Designing a nanobody against a Mesorhizobium helix-turn-helix protein

The starting design is a 124-residue nanobody with no confidently modelled position on its target, a helix-turn-helix type 11 domain-containing protein from Mesorhizobium. All structures and binding outcomes here are computed predictions, not measurements.

Target: MPGLREAKTFEVLTALGDHEVTTAQKLAARVKVSERTIYRYIRDLRSAGAPILSEAGLGYQLRKRGSSNG

Starting design: QVQLQESGGGLVQAGGSLKLSCTASGLSIEYINIGWFRQIARKKREFVASIRASDGSTNYLDSVKGRFIISRDDAKNTLYLQMNSLKPEDTAVYYCAAALPYISLPYSEDNGYWGQGTQVTVSS

Computed backbone of the complex, before any changes:
């Protein structure tokens, strides 16, 4: 079984899995953590290679791999 | 929620081959460390093979290296283990495991998601 922090971090990655732009506020509410915790989780995921884009004033988006033709 | 589902186990003669599959749902396997473990009854789970999310590099238990091949199909969200030259000592329940990309495999059972397992039995 994963630890609580790891389960919450997987929830963030899952929430971004529809590849839509999602705010830190919405992620925090969905995952039931603070926005500061969302920023930390996003930073950790990005540093490990997850292609999470930051959209100023809008939020975060997980890019589909292989979507360059669209 | 992340779920992992193994398939492809069965009974095979020594020297034979099997190919295991692990299909993930709720998360793309491109973004996670993913791998195979096995468990002989009443023993600790043993690392078998993994693929690192960051660079796609593979790692193998020494006793299976050259006989087992880990691979993945990102379009099908499925991890594979091709097992060749099977020996009776390969008999075990095989588990698929996933971890966040900054948590290395192999690891203990404390830090990831696990499938339900698929039985592989190698007869002499």

Numbering is sequential along each chain, not by an antibody scheme. Mutations are always in the binder, and the residues they touch are the target's. Each trial modifies the running best and is compared with it.

Trial 1. Is binding better after changing glycine 26 to tyrosine in CDR1 and glycine 112 to isoleucine in CDR3? Neither glycine has dependable contacts yet. Prediction: Far better, and this becomes the running best. The backbone of Tyr26 hydrogen-bonds to the target's Thr14, while Ile112 grazes Met1 and Pro2. These contacts are modest, so replacing flexible glycines may help by steadying the loops, though either mutation could be responsible.

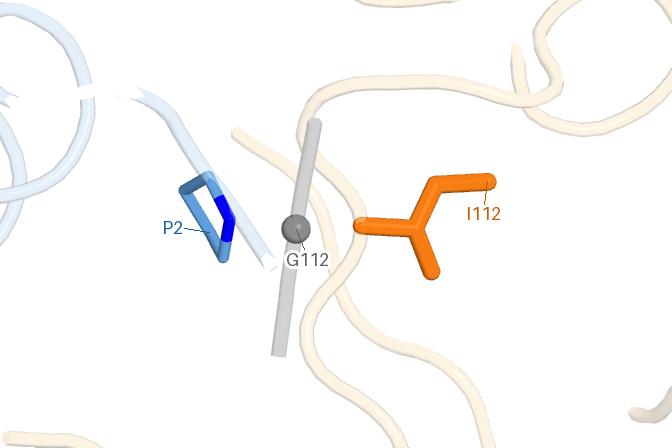
Glycine 112 to isoleucine near Pro2, with the old side chain in gray, the new in orange and target residues in blue. Dashes in these pictures mark polar contacts in a single prediction; some don't hold up in repeat predictions, and the text doesn't count them.

Trial 2. Does changing tyrosine 26 to phenylalanine and tyrosine 102 to arginine reduce the binder's hold? Tyr26 bonds to Thr14 through its backbone, and Tyr102, in CDR3, rests against Asp44 and Ala48. Prediction: Yes, the hold is greatly reduced, and both tyrosines stay. The binder has no reliable placement. Arginine might pair with Asp44, but perhaps a flat ring suits this helix better; the hydroxyl lost at 26 could also matter.

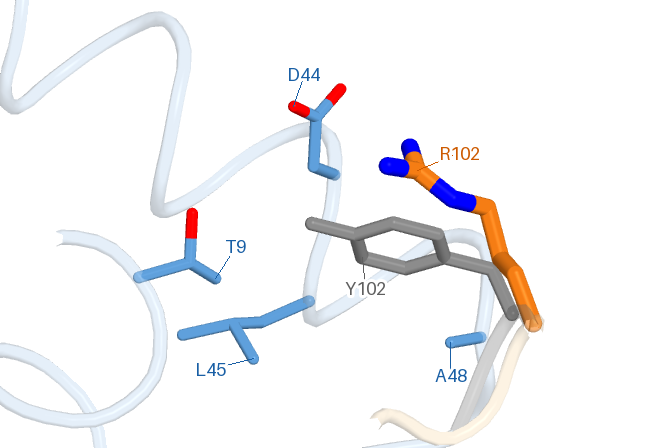
Tyrosine 102 to arginine, with the target's Thr9, Asp44, Leu45 and Ala48.

Trial 3. Does changing isoleucine 32 to leucine improve binding? This CDR1 residue lies against Phe10. Prediction: Yes, and the mutation is kept. Leucine touches both Phe10 and Leu13, probably because branching farther from the backbone fits this hydrophobic helix face. Its binder neighbours adjust: Ser28 gains packing and a backbone hydrogen bond with Thr14, and Glu30 bonds to His19. Meanwhile Leu27 loses packing with Leu13, Glu30 with Arg65, and Tyr31 with His19.

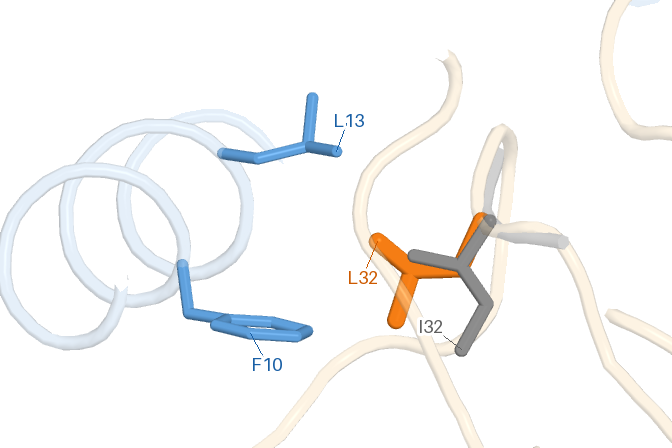
Isoleucine 32 to leucine, with the target's Phe10 and Leu13.

Trial 4. Does the target get a stronger partner from tyrosine 31 to lysine, glycine 56 to serine and asparagine 111 to leucine? Tyr31 contacts Pro51, Leu62 and Arg65 and hydrogen-bonds to the backbones of Arg63 and Arg65. Gly56, in CDR2, has no lasting contact. Asn111, in CDR3, meets Pro2 and Glu6 and bonds to the Gly3 backbone. Prediction: No, a much weaker one, which is dropped. Its position becomes uncertain. Lysine plausibly suits the hydrophobic, arginine-flanked patch poorly, and leucine cannot supply asparagine's hydrogen bond.

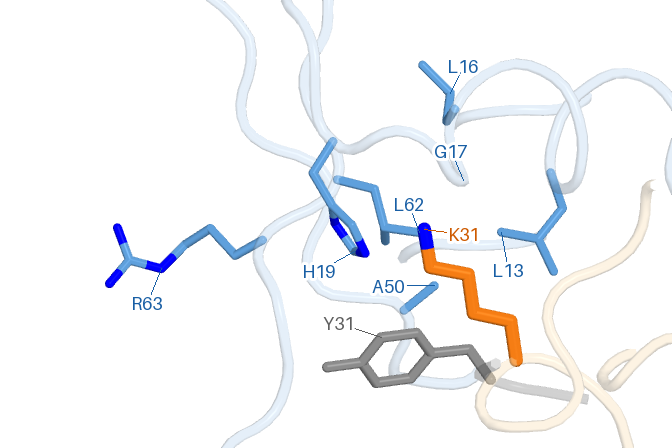
Tyrosine 31 to lysine, overlaid on the earlier pose, with target residues including Leu13, Leu62 and Arg63.

Trial 5. Is complex formation favoured or disfavoured by serine 28 to asparagine and tyrosine 113 to leucine? Ser28 sits against Thr14 and bonds to it through the binder's backbone; Tyr113, in CDR3, contacts Pro2 and Phe10. Prediction: Strongly disfavoured, so neither is kept. No dependable pose emerges. Asparagine may crowd Thr14, or leucine may be a poor substitute for a ring beside proline and phenylalanine.

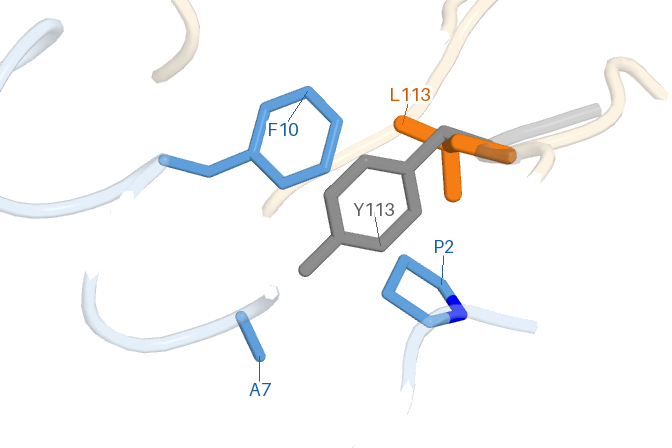
Tyrosine 113 to leucine, overlaid on the earlier pose, with the target's Pro2, Ala7 and Phe10.

Trial 6. Is binding better after tyrosine 26 to histidine and leucine 32 to valine? Tyr26 now only brushes Thr14, while Leu32 spans Phe10 and Leu13. Prediction: It is worse, and the running best stands. His26 still brushes Thr14, but Val32 reaches only Phe10. The binder's Ser28 loses packing with Thr14, although Glu30 gains Arg65 and Tyr31 gains Leu13. Valine's shorter reach is a likely cause, but histidine may contribute.

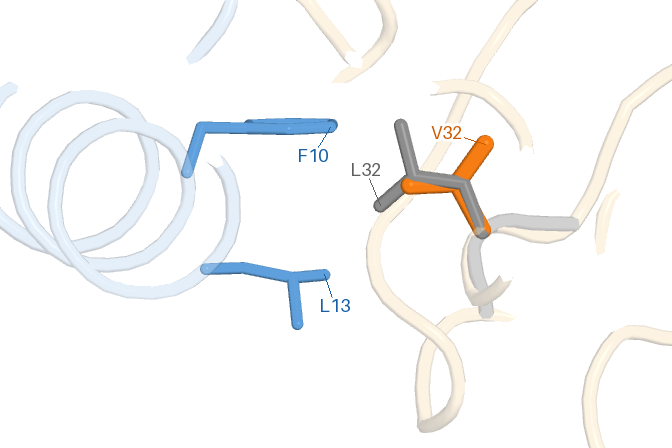
Leucine 32 to valine, with the target's Phe10 and Leu13.

Trial 7. Do tyrosine 31 to tryptophan, serine 54 to glutamine and glycine 56 to valine loosen the binder's hold? Tyr31 lies on Pro51, Leu62 and Arg65, with hydrogen bonds to the target's backbone. In CDR2, Ser54 skims Ala48 and Arg65, and Gly56 has no steady partner. Prediction: No, the hold becomes firmer, and all three carry forward. Trp31 gives up the hydrogen bonds but adds Leu13 and Ala50. Gln54 makes only light contact, now including Gly49. Val56 and the binder's Glu30 and framework Arg72 all settle against Arg65, with Glu30 adding a backbone hydrogen bond. Broader packing may outweigh the lost bonds, though no mutation is isolated.

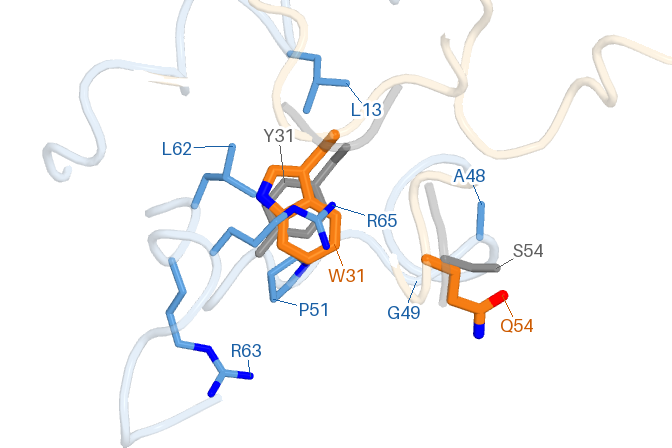
Tyrosine 31 to tryptophan and serine 54 to glutamine, with target residues including Leu13, Gly49, Pro51, Leu62 and Arg65.

Trial 8. Do tryptophan 31 to tyrosine, leucine 32 to valine and alanine 99 to serine improve binding? Trp31 covers Leu13, Ala50, Pro51, Leu62 and Arg65; Leu32 meets Phe10 and Leu13; Ala99, in CDR3, grazes Phe10. Prediction: No, they make binding worse and are discarded. Tyr31 bonds to the Arg63 backbone but loses Ala50, Val32 again misses Leu13, and Ser99 still grazes Phe10. The binder's Arg72 also loses its packing on Arg65. The smaller CDR1 side chains probably fill the surface less well.

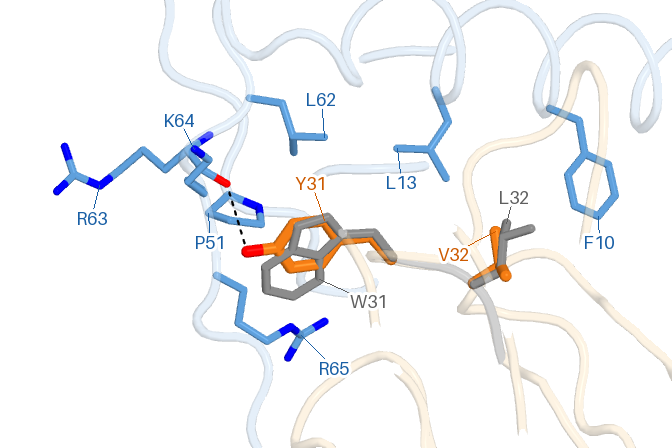
Tryptophan 31 to tyrosine and leucine 32 to valine, with target residues including Phe10, Leu13, Pro51 and Arg63.

Trial 9. Does a stronger partner result from leucine 27 to asparagine, glutamate 30 to aspartate and leucine 100 to tyrosine? Leu27 touches Phe10, and Glu30 hydrogen-bonds with His19 and Arg65. Leu100, in CDR3, nestles against Glu6, Thr9 and Phe10. Prediction: No, a far weaker one, and it is set aside. The model cannot place it with confidence. Asparagine removes hydrophobic surface, aspartate may fall short of His19, and tyrosine may be too bulky; their effects cannot be separated.

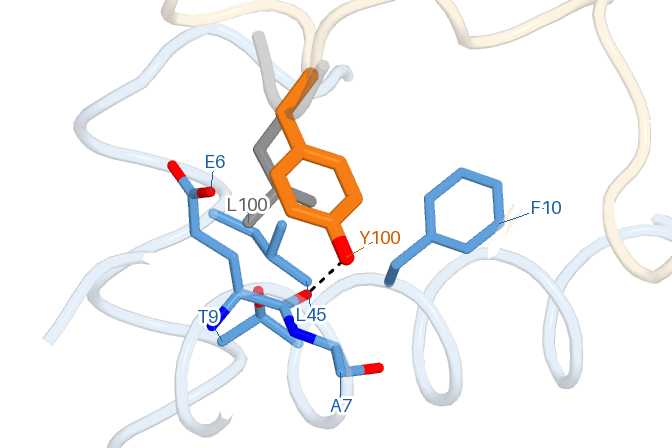
Leucine 100 to tyrosine, with the target's Glu6, Ala7, Thr9, Phe10 and Leu45.

Trial 10. Is complex formation favoured or disfavoured by leucine 27 to arginine and tyrosine 113 to phenylalanine? Both old residues touch Phe10, and Tyr113 also meets Pro2. Prediction: Heavily disfavoured, so the running best remains. Phe113 retains both contacts. Arg27 leaves Phe10 for Thr14 and forms a salt bridge with Asp18, but comes near the target's like-charged Arg30. The binder's Tyr26 and Ser28 gain packing on Thr14 and Gly17 respectively, while Ser28 loses its hydrogen bond and Arg72 its packing. The salt bridge may not repay these losses, and the missing hydroxyl at 113 could also count.

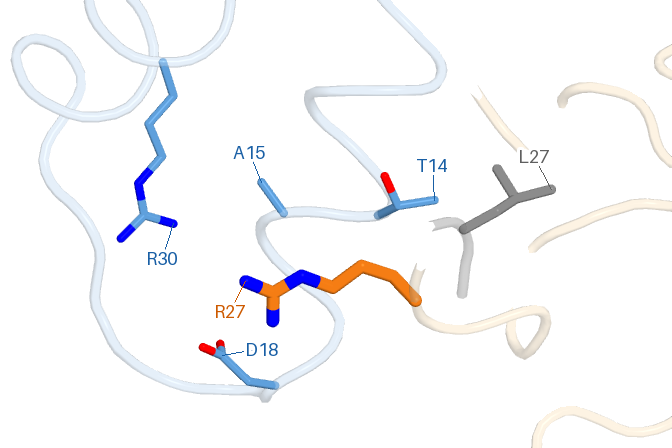
Leucine 27 to arginine, with the old binder overlaid on the new pose, beside the target's Thr14, Ala15, Asp18 and Arg30.

Trial 11. Is binding better after glutamine 54 to serine and aspartate 110 to asparagine? Gln54 skims Ala48, Gly49 and Arg65; Asp110, in CDR3, has no consistent contact. Prediction: It is about unchanged, and the running best is retained. Ser54 still skims Ala48 and Arg65, and Asn110 finds no steady partner. Both positions seem peripheral, suggesting that glutamine contributed little in trial 7.

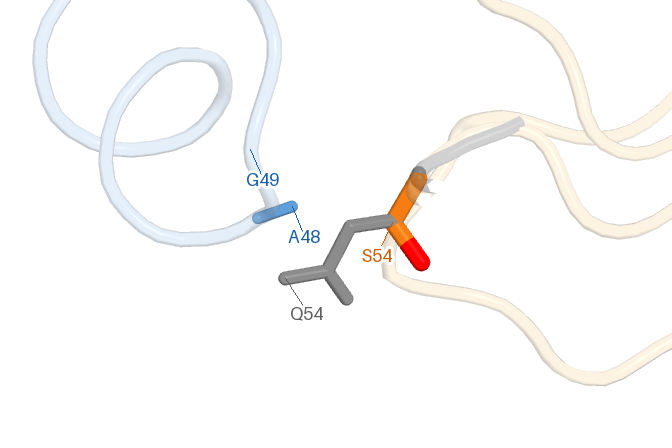
Glutamine 54 to serine, with the target's Ala48 and Gly49.

Trial 12. Do tyrosine 26 to tryptophan, glutamate 30 to aspartate and asparagine 111 to arginine weaken the hold? Tyr26 brushes Thr14, Glu30 links His19 and Arg65, and Asn111 sits by Pro2 and Glu6, bonded to Gly3. Prediction: Yes, greatly, and none is adopted. The pose becomes unreliable. Despite the nearby negative Glu6, arginine may be too long to replace asparagine, though either CDR1 mutation could also be responsible.

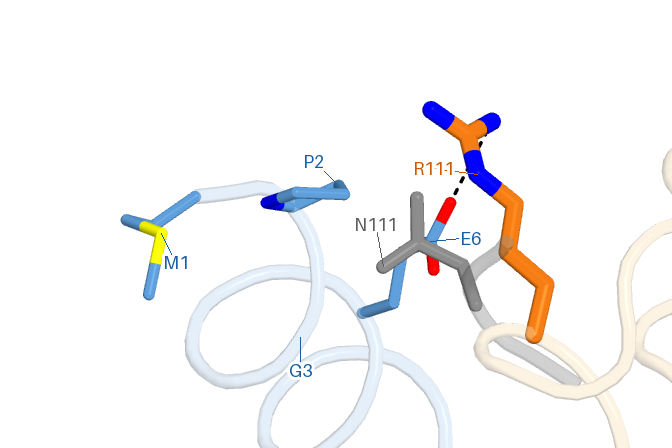
Asparagine 111 to arginine, with the target's Met1, Pro2, Gly3 and Glu6.

Trial 13. Do serine 28 to glycine, leucine 100 to methionine and asparagine 111 to methionine improve binding? Ser28 meets Thr14, Leu100 contacts Glu6, Thr9 and Phe10, and Asn111 bonds to Gly3. Prediction: No, they make it far worse and are dropped. No settled arrangement is found. Glycine may loosen CDR1, while the flexible methionines may reproduce neither leucine's shape nor asparagine's hydrogen bond.

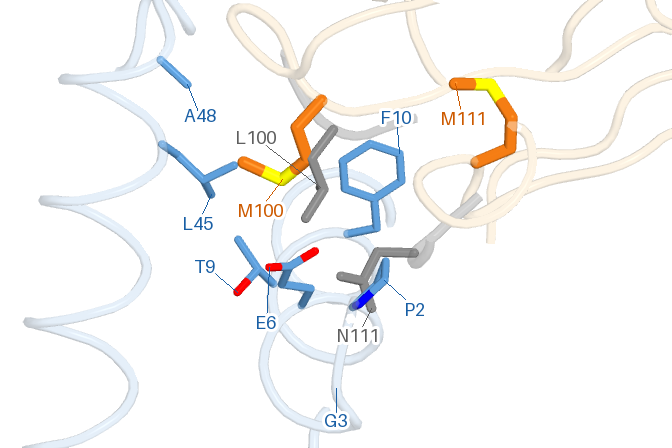
Leucine 100 and asparagine 111 each to methionine, with target residues including Gly3, Glu6, Thr9 and Phe10.

Trial 14. Does tyrosine 113 to histidine give the target a stronger partner? The tyrosine lies against Pro2 and Phe10. Prediction: No, a much weaker one, so tyrosine stays. Histidine touches the same residues, so the contacts do not explain the drop. Its smaller, more polar ring may pack less well. Since this mutation comes alone, position 113 itself appears sensitive.

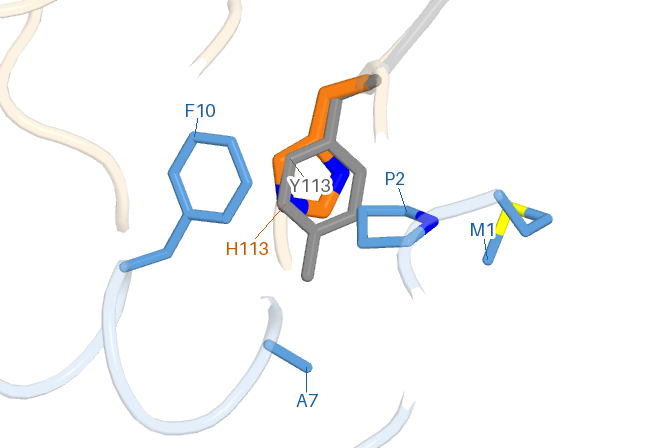
Tyrosine 113 to histidine, with the target's Met1, Pro2, Ala7 and Phe10.

Trial 15. Is complex formation favoured or disfavoured by leucine 100 to lysine and proline 101 to alanine? Leu100 rests on Glu6, Thr9 and Phe10, and Pro101 on Leu45 and Ala48. Prediction: Strongly disfavoured, and neither carries forward. The binder has no clear placement. Burying lysine's charge beside Phe10 may be costly, and removing proline may relax CDR3.

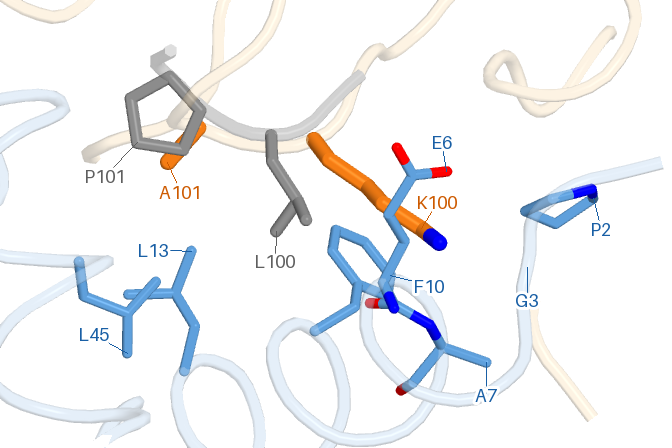
Leucine 100 to lysine and proline 101 to alanine, with target residues including Glu6, Phe10 and Leu45.

Trial 16. Is binding better after tryptophan 31 to tyrosine and leucine 100 to alanine? Trp31 covers the patch around Leu13, Pro51 and Leu62, while Leu100 meets Glu6, Thr9 and Phe10. Prediction: It is far worse, and the running best stands. The pose is again uncertain. Earlier designs with Tyr31 could be placed, so suspicion falls mainly on alanine, which probably leaves a gap beside Phe10.

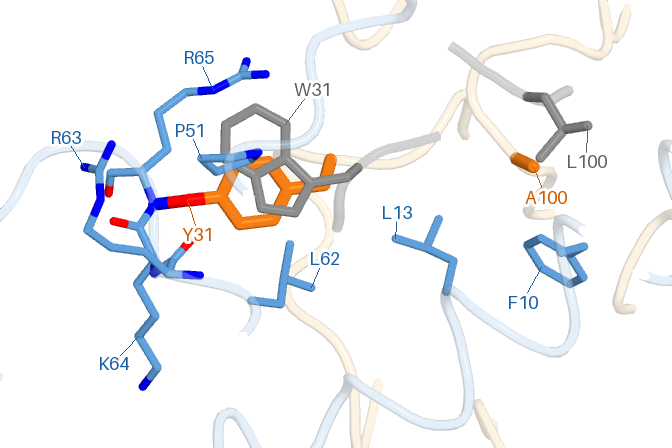
Tryptophan 31 to tyrosine and leucine 100 to alanine, with target residues including Phe10, Leu13, Pro51 and Leu62.

The overall best is the design from trial 7, carrying Tyr26, Trp31, Leu32, Gln54, Val56 and Ile112. Its interface is confidently modelled, and it is predicted to bind far better than the start.

Final design: QVQLQESGGGLVQAGGSLKLSCTASYLSIEWLNIGWFRQIARKKREFVASIRAQDVSTNYLDSVKGRFIISRDDAKNTLYLQMNSLKPEDTAVYYCAAALPYISLPYSEDNIYWGQGTQVTVSS

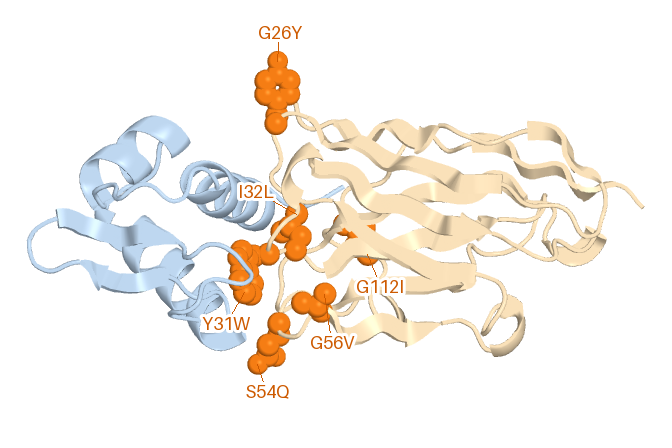
The final complex, with the target in pale blue, the binder in pale orange and side chains that differ from the start as orange spheres.

The predictions favour a binder that surrounds the target's Phe10 with leucines at 27, 32 and 100 and tyrosine at 113. Leucine 32 also reaches Leu13, where a large aromatic at 31, preferably tryptophan, extends the packing to Ala50, Pro51 and Leu62. The binder's Pro101 and Tyr102 cover the helix bearing Asp44 and Ala48, and Val56 rests against Arg65. Hydrogen bonds come from the binder's Ser28 backbone to Thr14, Glu30 to His19 and Arg65, and Asn111 to Gly3. Positions 54 and 110 appear more tolerant.

The predictions discourage charges at the hydrophobic positions, shorter side chains at 30, 32 or 100, and replacing Ser28, Asn111 or Tyr113. Only the preferences for leucine over isoleucine at 32 and tyrosine over histidine at 113 rest on single mutations; the others are inferred from combined changes and modelled contacts.